# Substitutions in a minibinder against a replication initiator A domain protein

The target was a replication initiator A N-terminal domain-containing protein from Erysipelotrichales; the sequence used may represent a single domain. Its binding site comprised a strand near the N-terminus, neighbouring helices and adjoining loops.

Target sequence: MQEEYVILPRSFTNTKAYRDTYSLWTFTYLLFNCDNDGHLELNIRNLDLPISENKFKVSLKKLYDEGLIYGDTQGNHREIYISDYQEKYVK

Starting minibinder, 71 residues: GPPDEVVLTARVVRLLWRRAEAGDIDLSDVEDEDEDHEGVSPVAQRFAKLVKLYLRPMFNGEPATFLYLPQ

This is the structural model for those sequences.
Amino acid sequence: MQEEYVILPRSFTNTKAYRDTYSLWTFTYLLFNCDNDGHLELNIRNLDLPISENKFKVSLKKLYDEGLIYGDTQGNHREIYISDYQEKYVK
Amino acid sequence: GPPDEVVLTARVVRLLWRRAEAGDIDLSDVEDEDEDHEGVSPVAQRFAKLVKLYLRPMFNGEPATFLYLPQ
Repeated sequence: MQEEYVILPRSFTNTKAYRDTYSLWTFTYLLFNCDNDGHLELNIRNLDLPISENKFKVSLKKLYDEGLIYGDTQGNHREIYISDYQEKYVK
Repeated sequence: GPPDEVVLTARVVRLLWRRAEAGDIDLSDVEDEDEDHEGVSPVAQRFAKLVKLYLRPMFNGEPATFLYLPQ
């Protein structure tokens, strides 16, 4: 089995997520933890993250606002979908 | 010319985390718009900056040379 990877298109360099360190971290986290359809379900309260729940939620909001992800925008239980996952981030 | 896309592997992500734990890479030149580090451990702060430091040269067609420095 080849090593897991994601592809980041050049267009990503034009996003606020690319420029904002914690949004970049958060989006990278989502990319490596989603399924093959770009979907993940998580409970923020149960995650063992190196950043606080508030910082993670703020970062998610920035990603939602840019249209990089969609799904549940409220609460600790979130179903999240990465916009255009197959077209942009998978070979 | 600069590449149209960059590959980010799980191996690189793990390496960046190891370098964040070691704290041996100069991150003083890495800007970010989010200056609020409340609730973020020092290792996590370094890791977040390392991801940015890796991607910047890769999108410019340059190697991420900091990965080749001795620890």

All structures and binding effects described here were computed, and none was measured. Each variant was built from and compared with the reference, the best design up to that point, beginning with the starting minibinder.

## 1. Binder Asp34

The variant had glutamate in place of Asp34, a loop residue that lay against target Tyr22, formed a salt bridge with Lys55 and made a backbone hydrogen bond to the similarly charged Asp20. Predicted binding was about the same, and the reference stayed.

Glu34 added a salt bridge to target Lys62 but lost the hydrogen bond while remaining near Asp20. The gain and loss may have cancelled.

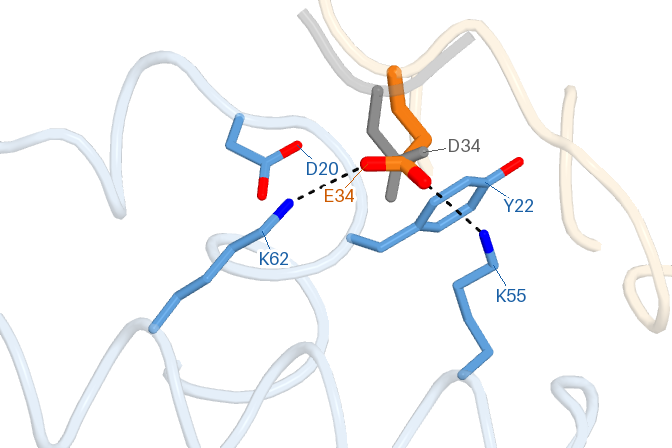
Glutamate (orange) in place of Asp34 (gray), with target Asp20, Tyr22, Lys55 and Lys62 (blue). In every panel, a dashed line is a polar contact in that particular model; the text goes by what most predictions agree on, which may be fewer bonds.

## 2. Binder Phe59

Glutamate was put in place of Phe59, which reached from the second helix to target Leu8, Pro9, Arg10, Thr13 and Tyr18. The predicted effect was strongly negative, and the substitution was dropped.

The complex could not be modelled reliably. A carboxylate is costly to bury and was probably a poor replacement for an aromatic ring in this partly nonpolar patch.

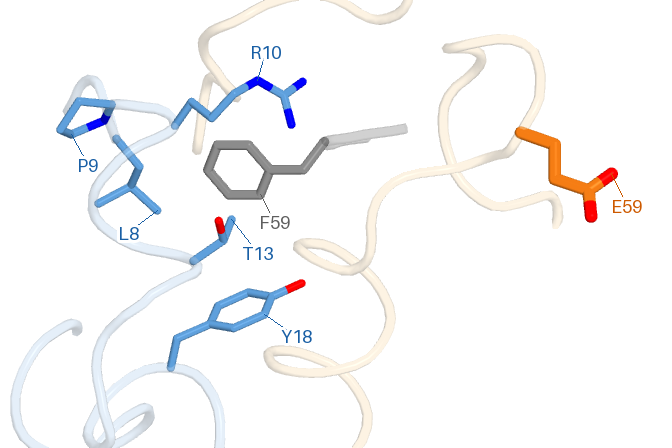
Glutamate in place of Phe59, overlaid on the reference pose, with target Leu8, Pro9, Arg10, Thr13 and Tyr18.

## 3. Binder His37

Loop residue His37 touched and hydrogen-bonded to target Tyr22. With phenylalanine in its place, predicted affinity was essentially unchanged, so histidine remained.

Phe37 rested on target Thr21 and made a backbone hydrogen bond to Tyr22. Binder Glu38 and Ser41 gained hydrogen bonds while Ala48, Leu55 and Phe59 lost some packing, suggesting an even trade.

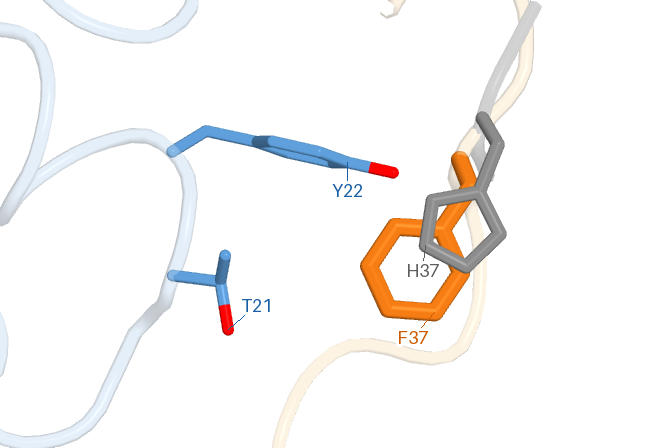
Phenylalanine in place of His37, with target Thr21 and Tyr22.

## 4. Binder Thr9

This variant carried isoleucine in place of Thr9, a strand residue lying against target Tyr5. Predicted binding was far weaker, and threonine was retained.

No dependable binding geometry emerged. Both side chains are beta-branched and suit strands, so the lost hydroxyl or added bulk may have mattered, but the contacts did not establish a cause.

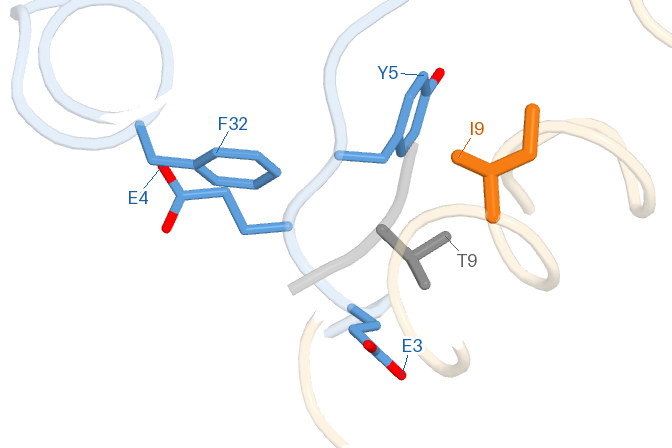
Isoleucine in place of Thr9, overlaid on the reference pose, with target Glu3, Glu4, Tyr5 and Phe32.

## 5. Binder Val6

Tryptophan went in place of Val6, a strand residue whose backbone hydrogen-bonded to that of target Leu8. The substitution was predicted to destabilize the complex severely and was discarded.

The binder's placement became uncertain. The large indole may not have fitted beside the paired strands.

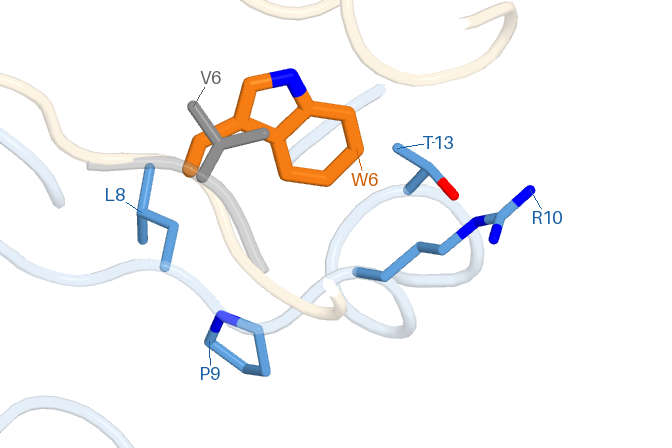
Tryptophan in place of Val6, with target Leu8, Pro9, Arg10 and Thr13.

## 6. Binder Glu33

The substitution was valine in place of Glu33, a loop residue salt-bridged to target Arg19. The predicted effect was neutral, leaving the reference as it was.

Val33 made no lasting target contact, and binder Asp34 lost its packing against target Tyr22. The salt bridge probably contributed little, as is common where water competes for the charges.

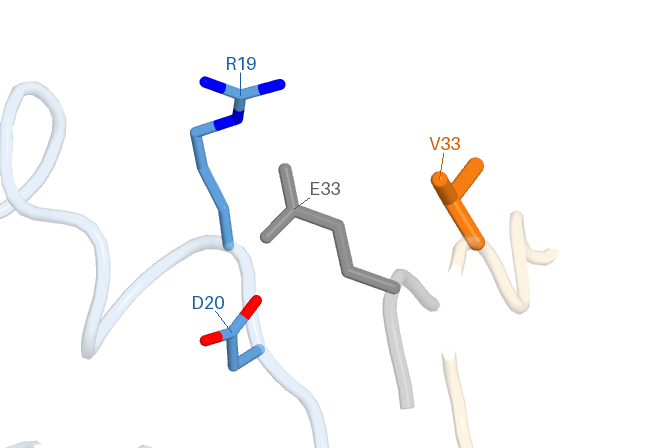
Valine in place of Glu33, with target Arg19 and Asp20.

## 7. Binder Ala48

In the second helix, methionine was put in place of Ala48, which touched target Tyr22. Predicted affinity was higher, and this variant became the reference.

Met48 kept that contact and extended to target Trp25, Pro50 and Ile51, while binder Leu8 gained contact with target Thr28. The long, flexible side chain probably filled hydrophobic space that alanine's methyl group could not reach.

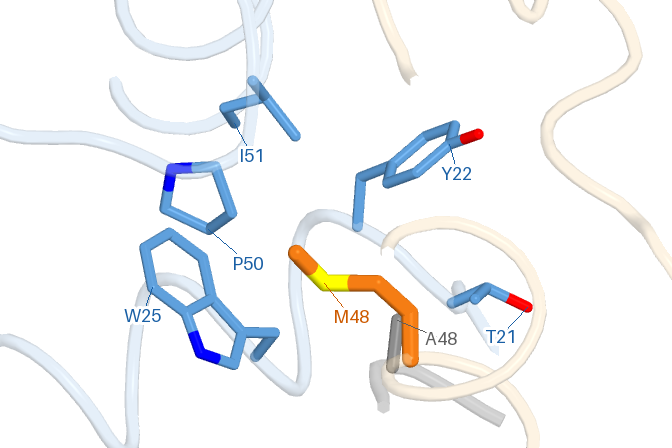
Methionine in place of Ala48, with target Thr21, Tyr22, Trp25, Pro50 and Ile51.

## 8. Binder Asp34

This variant had glutamine in place of Asp34, which lay against target Tyr22 and close to the negative charge of Asp20. Predicted binding hardly changed, and aspartate stayed.

Gln34 hydrogen-bonded to target Asp20 and still touched Tyr22. Together with the glutamate result, this suggested that charge mattered little at this loop position.

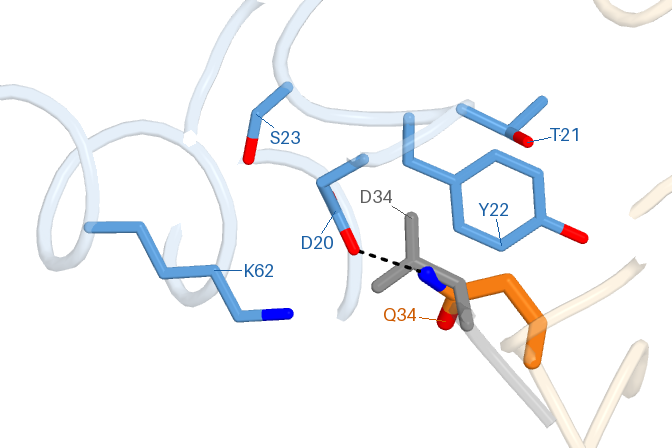
Glutamine in place of Asp34, with target Asp20, Thr21, Tyr22, Ser23 and Lys62.

## 9. Binder His37

Aspartate was tried in place of His37, the loop residue hydrogen-bonded to target Tyr22. Predicted affinity stayed level, and the variant was not adopted.

Asp37 also hydrogen-bonded to that tyrosine. Histidine, phenylalanine and aspartate had all fared alike, so the position appeared tolerant of very different chemistry.

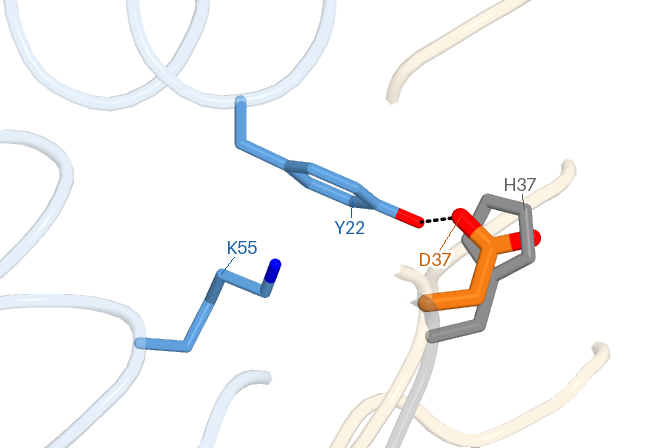
Aspartate in place of His37, with target Tyr22 and Lys55.

## 10. Binder Val7, Leu8, Asp36 and Val40

The strand received tryptophan in place of Val7 and tyrosine in place of Leu8; the long loop received tryptophan in place of Asp36 and glutamate in place of Val40. Val7 had touched target Tyr5, and Leu8 target Val6, Thr28 and Phe32. Asp36 had been salt-bridged to target Lys55, while Val40 sat among target Tyr22, Ile51 and Lys55. Predicted binding was much weaker, and none was kept.

No trustworthy arrangement of the complex was found. Crowding along the strand or burial of Glu40 could have been responsible, but the effects were not separable.

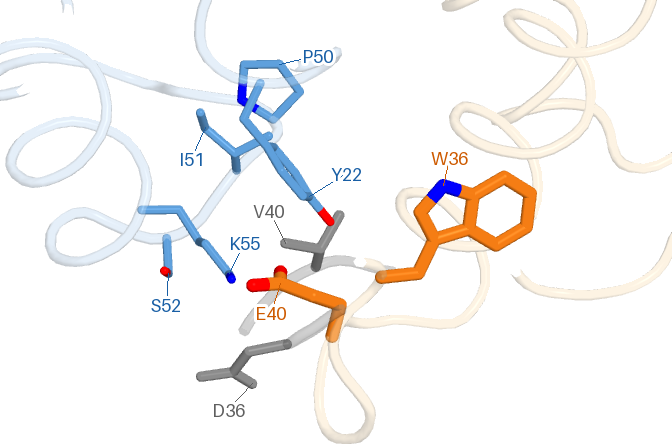
Glutamate in place of Val40 and tryptophan in place of Asp36, with target Tyr22, Pro50, Ile51, Ser52 and Lys55.

## 11. Binder Asp36, Gly39, Leu55 and Phe59

This variant had glutamine in place of each of Asp36, Gly39 and Phe59, and tyrosine in place of Leu55. In the loop, Asp36 had engaged target Lys55 and Gly39 the backbone of target Ser52. In the second helix, Leu55 had touched target Leu8 and Leu24, beside the patch covered by binder Phe59. Predicted affinity was far lower, so the reference stood.

The model was too uncertain to assign contacts. Losing the Phe59 ring was a plausible cause, given variant 2, though the other substitutions may have contributed.

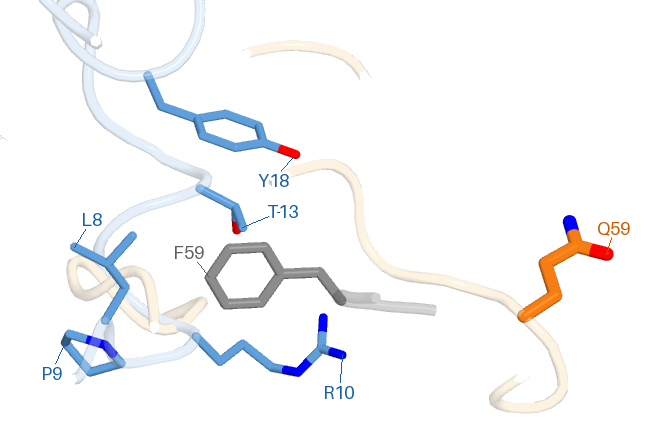
Glutamine in place of Phe59, overlaid on the reference pose, with target Leu8, Pro9, Arg10, Thr13 and Tyr18.

## 12. Binder Glu5, Ala10, Phe47 and Met48

The substitutions were serine in place of Glu5, threonine in place of Ala10, tyrosine in place of Phe47 and phenylalanine in place of Met48. Strand residue Glu5 had touched target Ile7 and formed a salt bridge with Lys91. In the helices, Ala10 had met target Glu3 and Glu4, Phe47 target Trp25, and Met48 the hydrophobic patch around that tryptophan. The predicted effect was negative, and the set was dropped.

Ser5 only grazed the target. Thr10 reached target Phe32, Tyr47 stayed on target Trp25, and Phe48 added target Thr21 to methionine's contacts. Elsewhere, binder Thr9 gained a hydrogen bond, but Arg14 lost its salt bridge to target Glu3, and binder Ala44 and Lys52 lost packing. The losses apparently outweighed the gains, although no single substitution could be blamed.

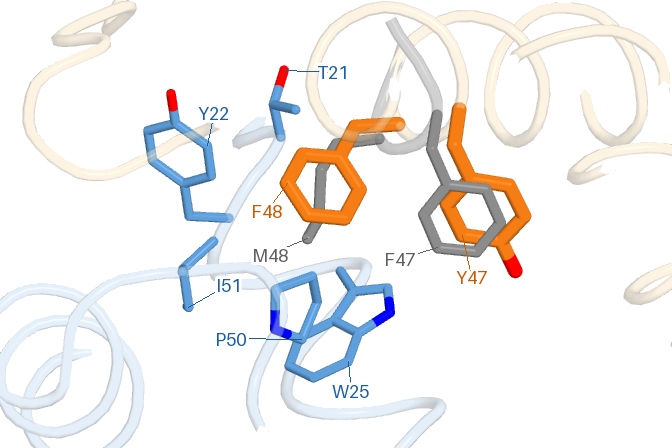
Phenylalanine in place of Met48 and tyrosine in place of Phe47, with target Thr21, Tyr22, Trp25, Pro50 and Ile51.

## 13. Binder Glu38

Tyrosine went in place of Glu38, a loop residue that only brushed target Ser52 and Lys55. Predicted binding was comparable, and the reference was retained.

Tyr38 was equally peripheral, so its ring probably buried little extra surface.

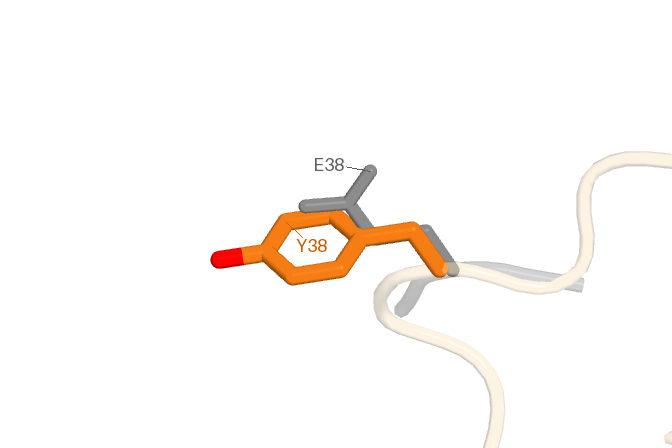
Tyrosine in place of Glu38, with no target residue near enough to be drawn.

## 14. Binder Pro2, Arg14, Asp32 and Gly39

The variant combined leucine in place of Pro2, isoleucine in place of Arg14, glutamate in place of Asp32 and proline in place of Gly39. Arg14, in the first helix, had formed a salt bridge with target Glu3. In the loops, Pro2 had touched target Arg10, Asp32 had skimmed target Thr21, and Gly39 had bonded to the backbone of target Ser52. The combination was predicted to destabilize the complex greatly and was set aside.

Leu2 kept proline's contact and Glu32 hydrogen-bonded to target Tyr22, but Ile14 and Pro39 had no persistent partners. Binder Asp36 and His37 also lost hydrogen bonds. Proline restricts the backbone and lacks an amide hydrogen, so it may have disturbed the loop, though it was not tested alone.

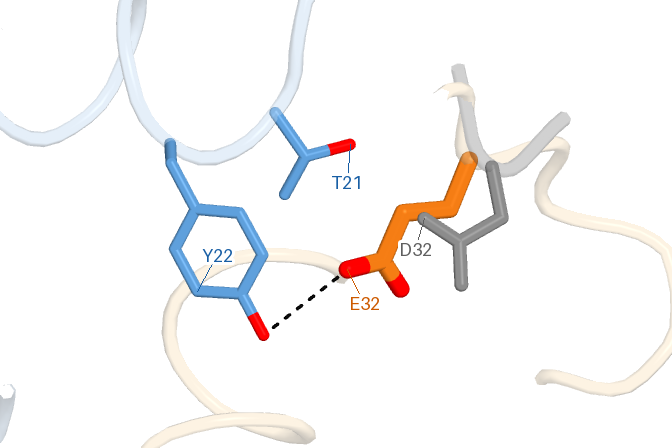
Glutamate in place of Asp32, with target Thr21 and Tyr22.

## 15. Binder Val6

Alanine was put in place of Val6, the strand residue paired with target Leu8. Predicted affinity was much lower, and valine stayed.

Ala6 preserved the backbone hydrogen bond, so local contacts did not explain the drop. Farther away, binder Arg14 lost its bridge to target Glu3, and binder Phe59 its contact with target Tyr18. Given the tryptophan result, valine's moderate size and preference for strands may both have mattered.

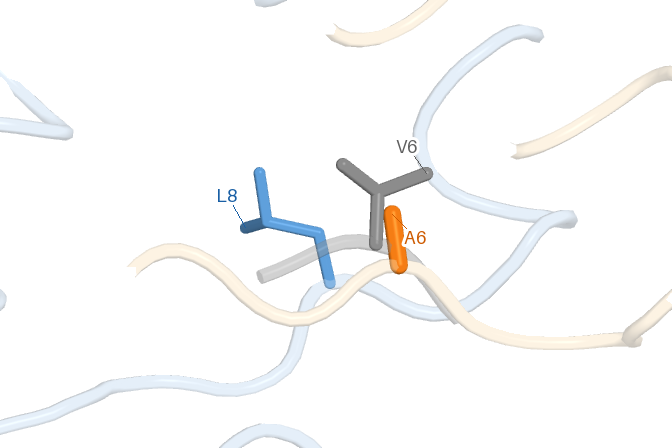
Alanine in place of Val6, with target Leu8.

## 16. Binder Val13

In the first helix, leucine went in place of Val13, which rested against target Phe32. Predicted binding was stronger, making this design, with Leu13 and Met48, the reference.

Leu13 touched the same ring. Binder Met48 gained contact with target Thr21, and binder Glu5 lost packing against target Lys91. Leucine's longer reach or greater helix preference may have helped; the contacts alone gave no clear answer.

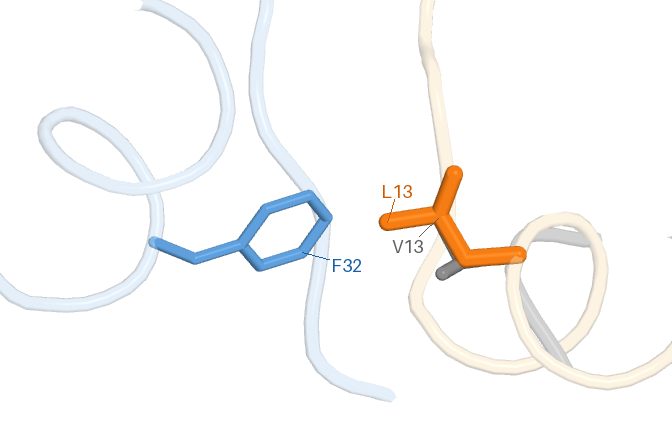
Leucine in place of Val13, with target Phe32.

## 17. Binder Pro2, Pro3, His37 and Phe59

This variant had glutamine in place of Pro2, tryptophan in place of Pro3, glutamate in place of His37 and glutamine in place of Phe59. Both prolines had contacted target Arg10, His37 had bonded to target Tyr22, and Phe59 had covered the patch around target Leu8 and Tyr18. The predicted effect was sharply negative, and nothing was carried forward.

The binder could not be positioned with confidence. A polar residue at position 59 was again a likely contributor, although the accompanying substitutions prevented a firm attribution.

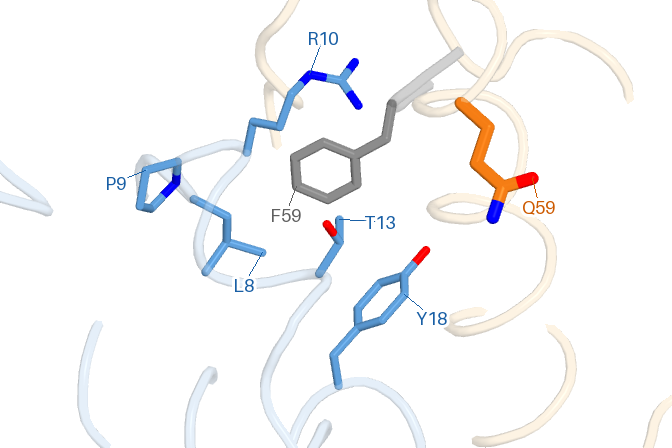
Glutamine in place of Phe59, superimposed on the reference pose, with target Leu8, Pro9, Arg10, Thr13 and Tyr18.

## 18. Binder Arg18

Leucine was tried in place of Arg18, a first-helix residue without sustained target contact. Predicted affinity was similar, and arginine remained.

Leu18 did not engage the target either, which probably explained the neutral result.

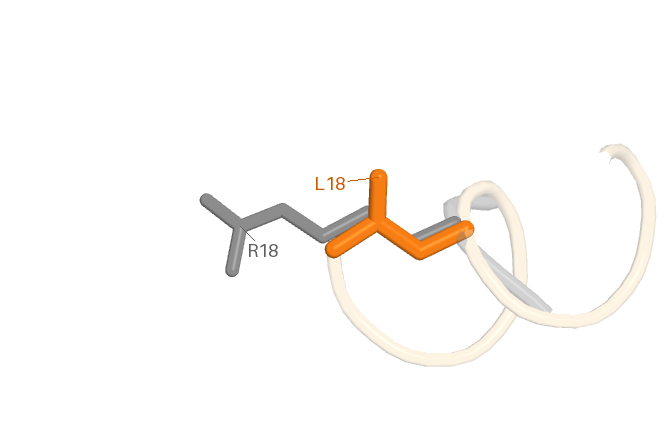
Leucine in place of Arg18, with no target residue near enough to be drawn.

## 19. Binder Leu13, Val51, Pro57 and Ala64

The variant restored valine in place of Leu13 and added histidine in place of Val51, alanine in place of Pro57 and proline in place of Ala64. Leu13 had touched target Phe32, and Val51, in the second helix, target Leu24. Neither Pro57 in that helix nor Ala64 in a loop had consistently met the target. The combination was predicted to stabilize the complex and became the reference.

His51 lay against target Leu24, Trp25 and Thr28 and hydrogen-bonded to Thr28. Val13 still touched target Phe32, while Ala57 and Pro64 stayed outside the interface. Binder Lys52 lost a hydrogen bond to target Arg19 and packing against Thr21. Histidine's added contacts may have helped, as may removing a proline from a helix, but neither was isolated.

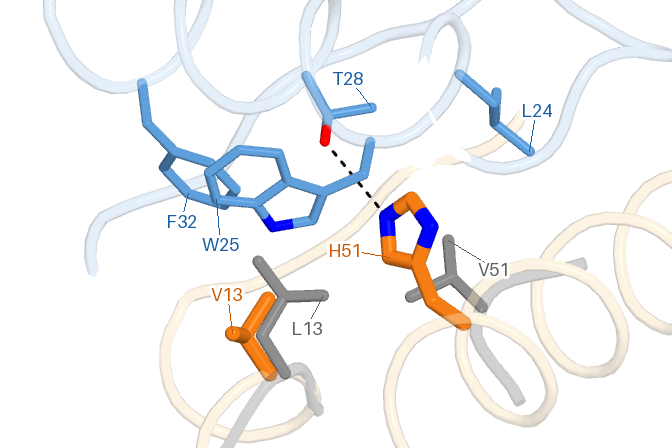
Histidine in place of Val51 and valine in place of Leu13, with target Leu24, Trp25, Thr28 and Phe32.

## The final design

Variant 19 was the best overall, with a confidently modelled interface and far stronger predicted binding than the starting minibinder. It carried methionine in place of Ala48, histidine in place of Val51, alanine in place of Pro57 and proline in place of Ala64.

Final sequence: GPPDEVVLTARVVRLLWRRAEAGDIDLSDVEDEDEDHEGVSPVAQRFMKLHKLYLRAMFNGEPPTFLYLPQ

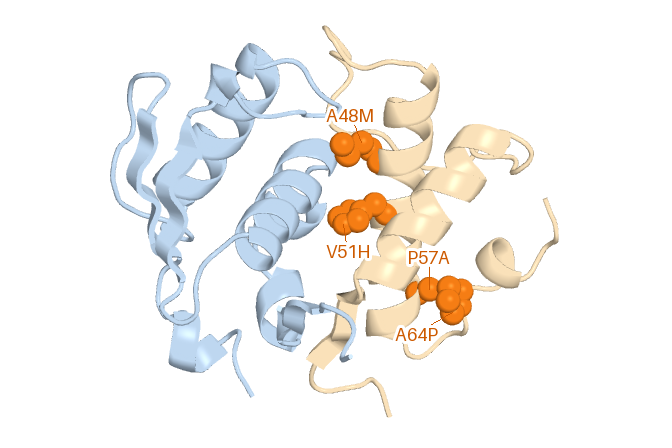
The final complex, with the target pale blue, the binder pale orange and side chains differing from the start as orange spheres.

## What the target wanted from a binder

The predictions favored a binder strand paired with the target's, with binder Val6 bonded to target Leu8 and binder Leu8 to target Val6. Valine was strongly preferred to alanine or tryptophan at binder position 6, as was threonine to isoleucine at 9. At 13, facing target Phe32, leucine was favored as a single substitution, although the best design had valine.

On the second helix, the predictions favored an aromatic Phe59 against the patch around target Leu8 and Tyr18, and a flexible, hydrophobic Met48 among target Tyr22, Trp25 and Pro50. A polar ring at 51, able to hydrogen-bond to target Thr28, was supported only as part of a combination.

Single substitutions at binder positions 18, 33, 34, 37 and 38 made little predicted difference, even when salt bridges came or went. The predictions argued most clearly against resizing Val6, putting isoleucine at 9 or placing a negative charge at 59. Less directly, they disfavored glutamine at 59, bulky aromatics at 7 and 8, proline at 39 and glutamate at 40, all seen only alongside other substitutions.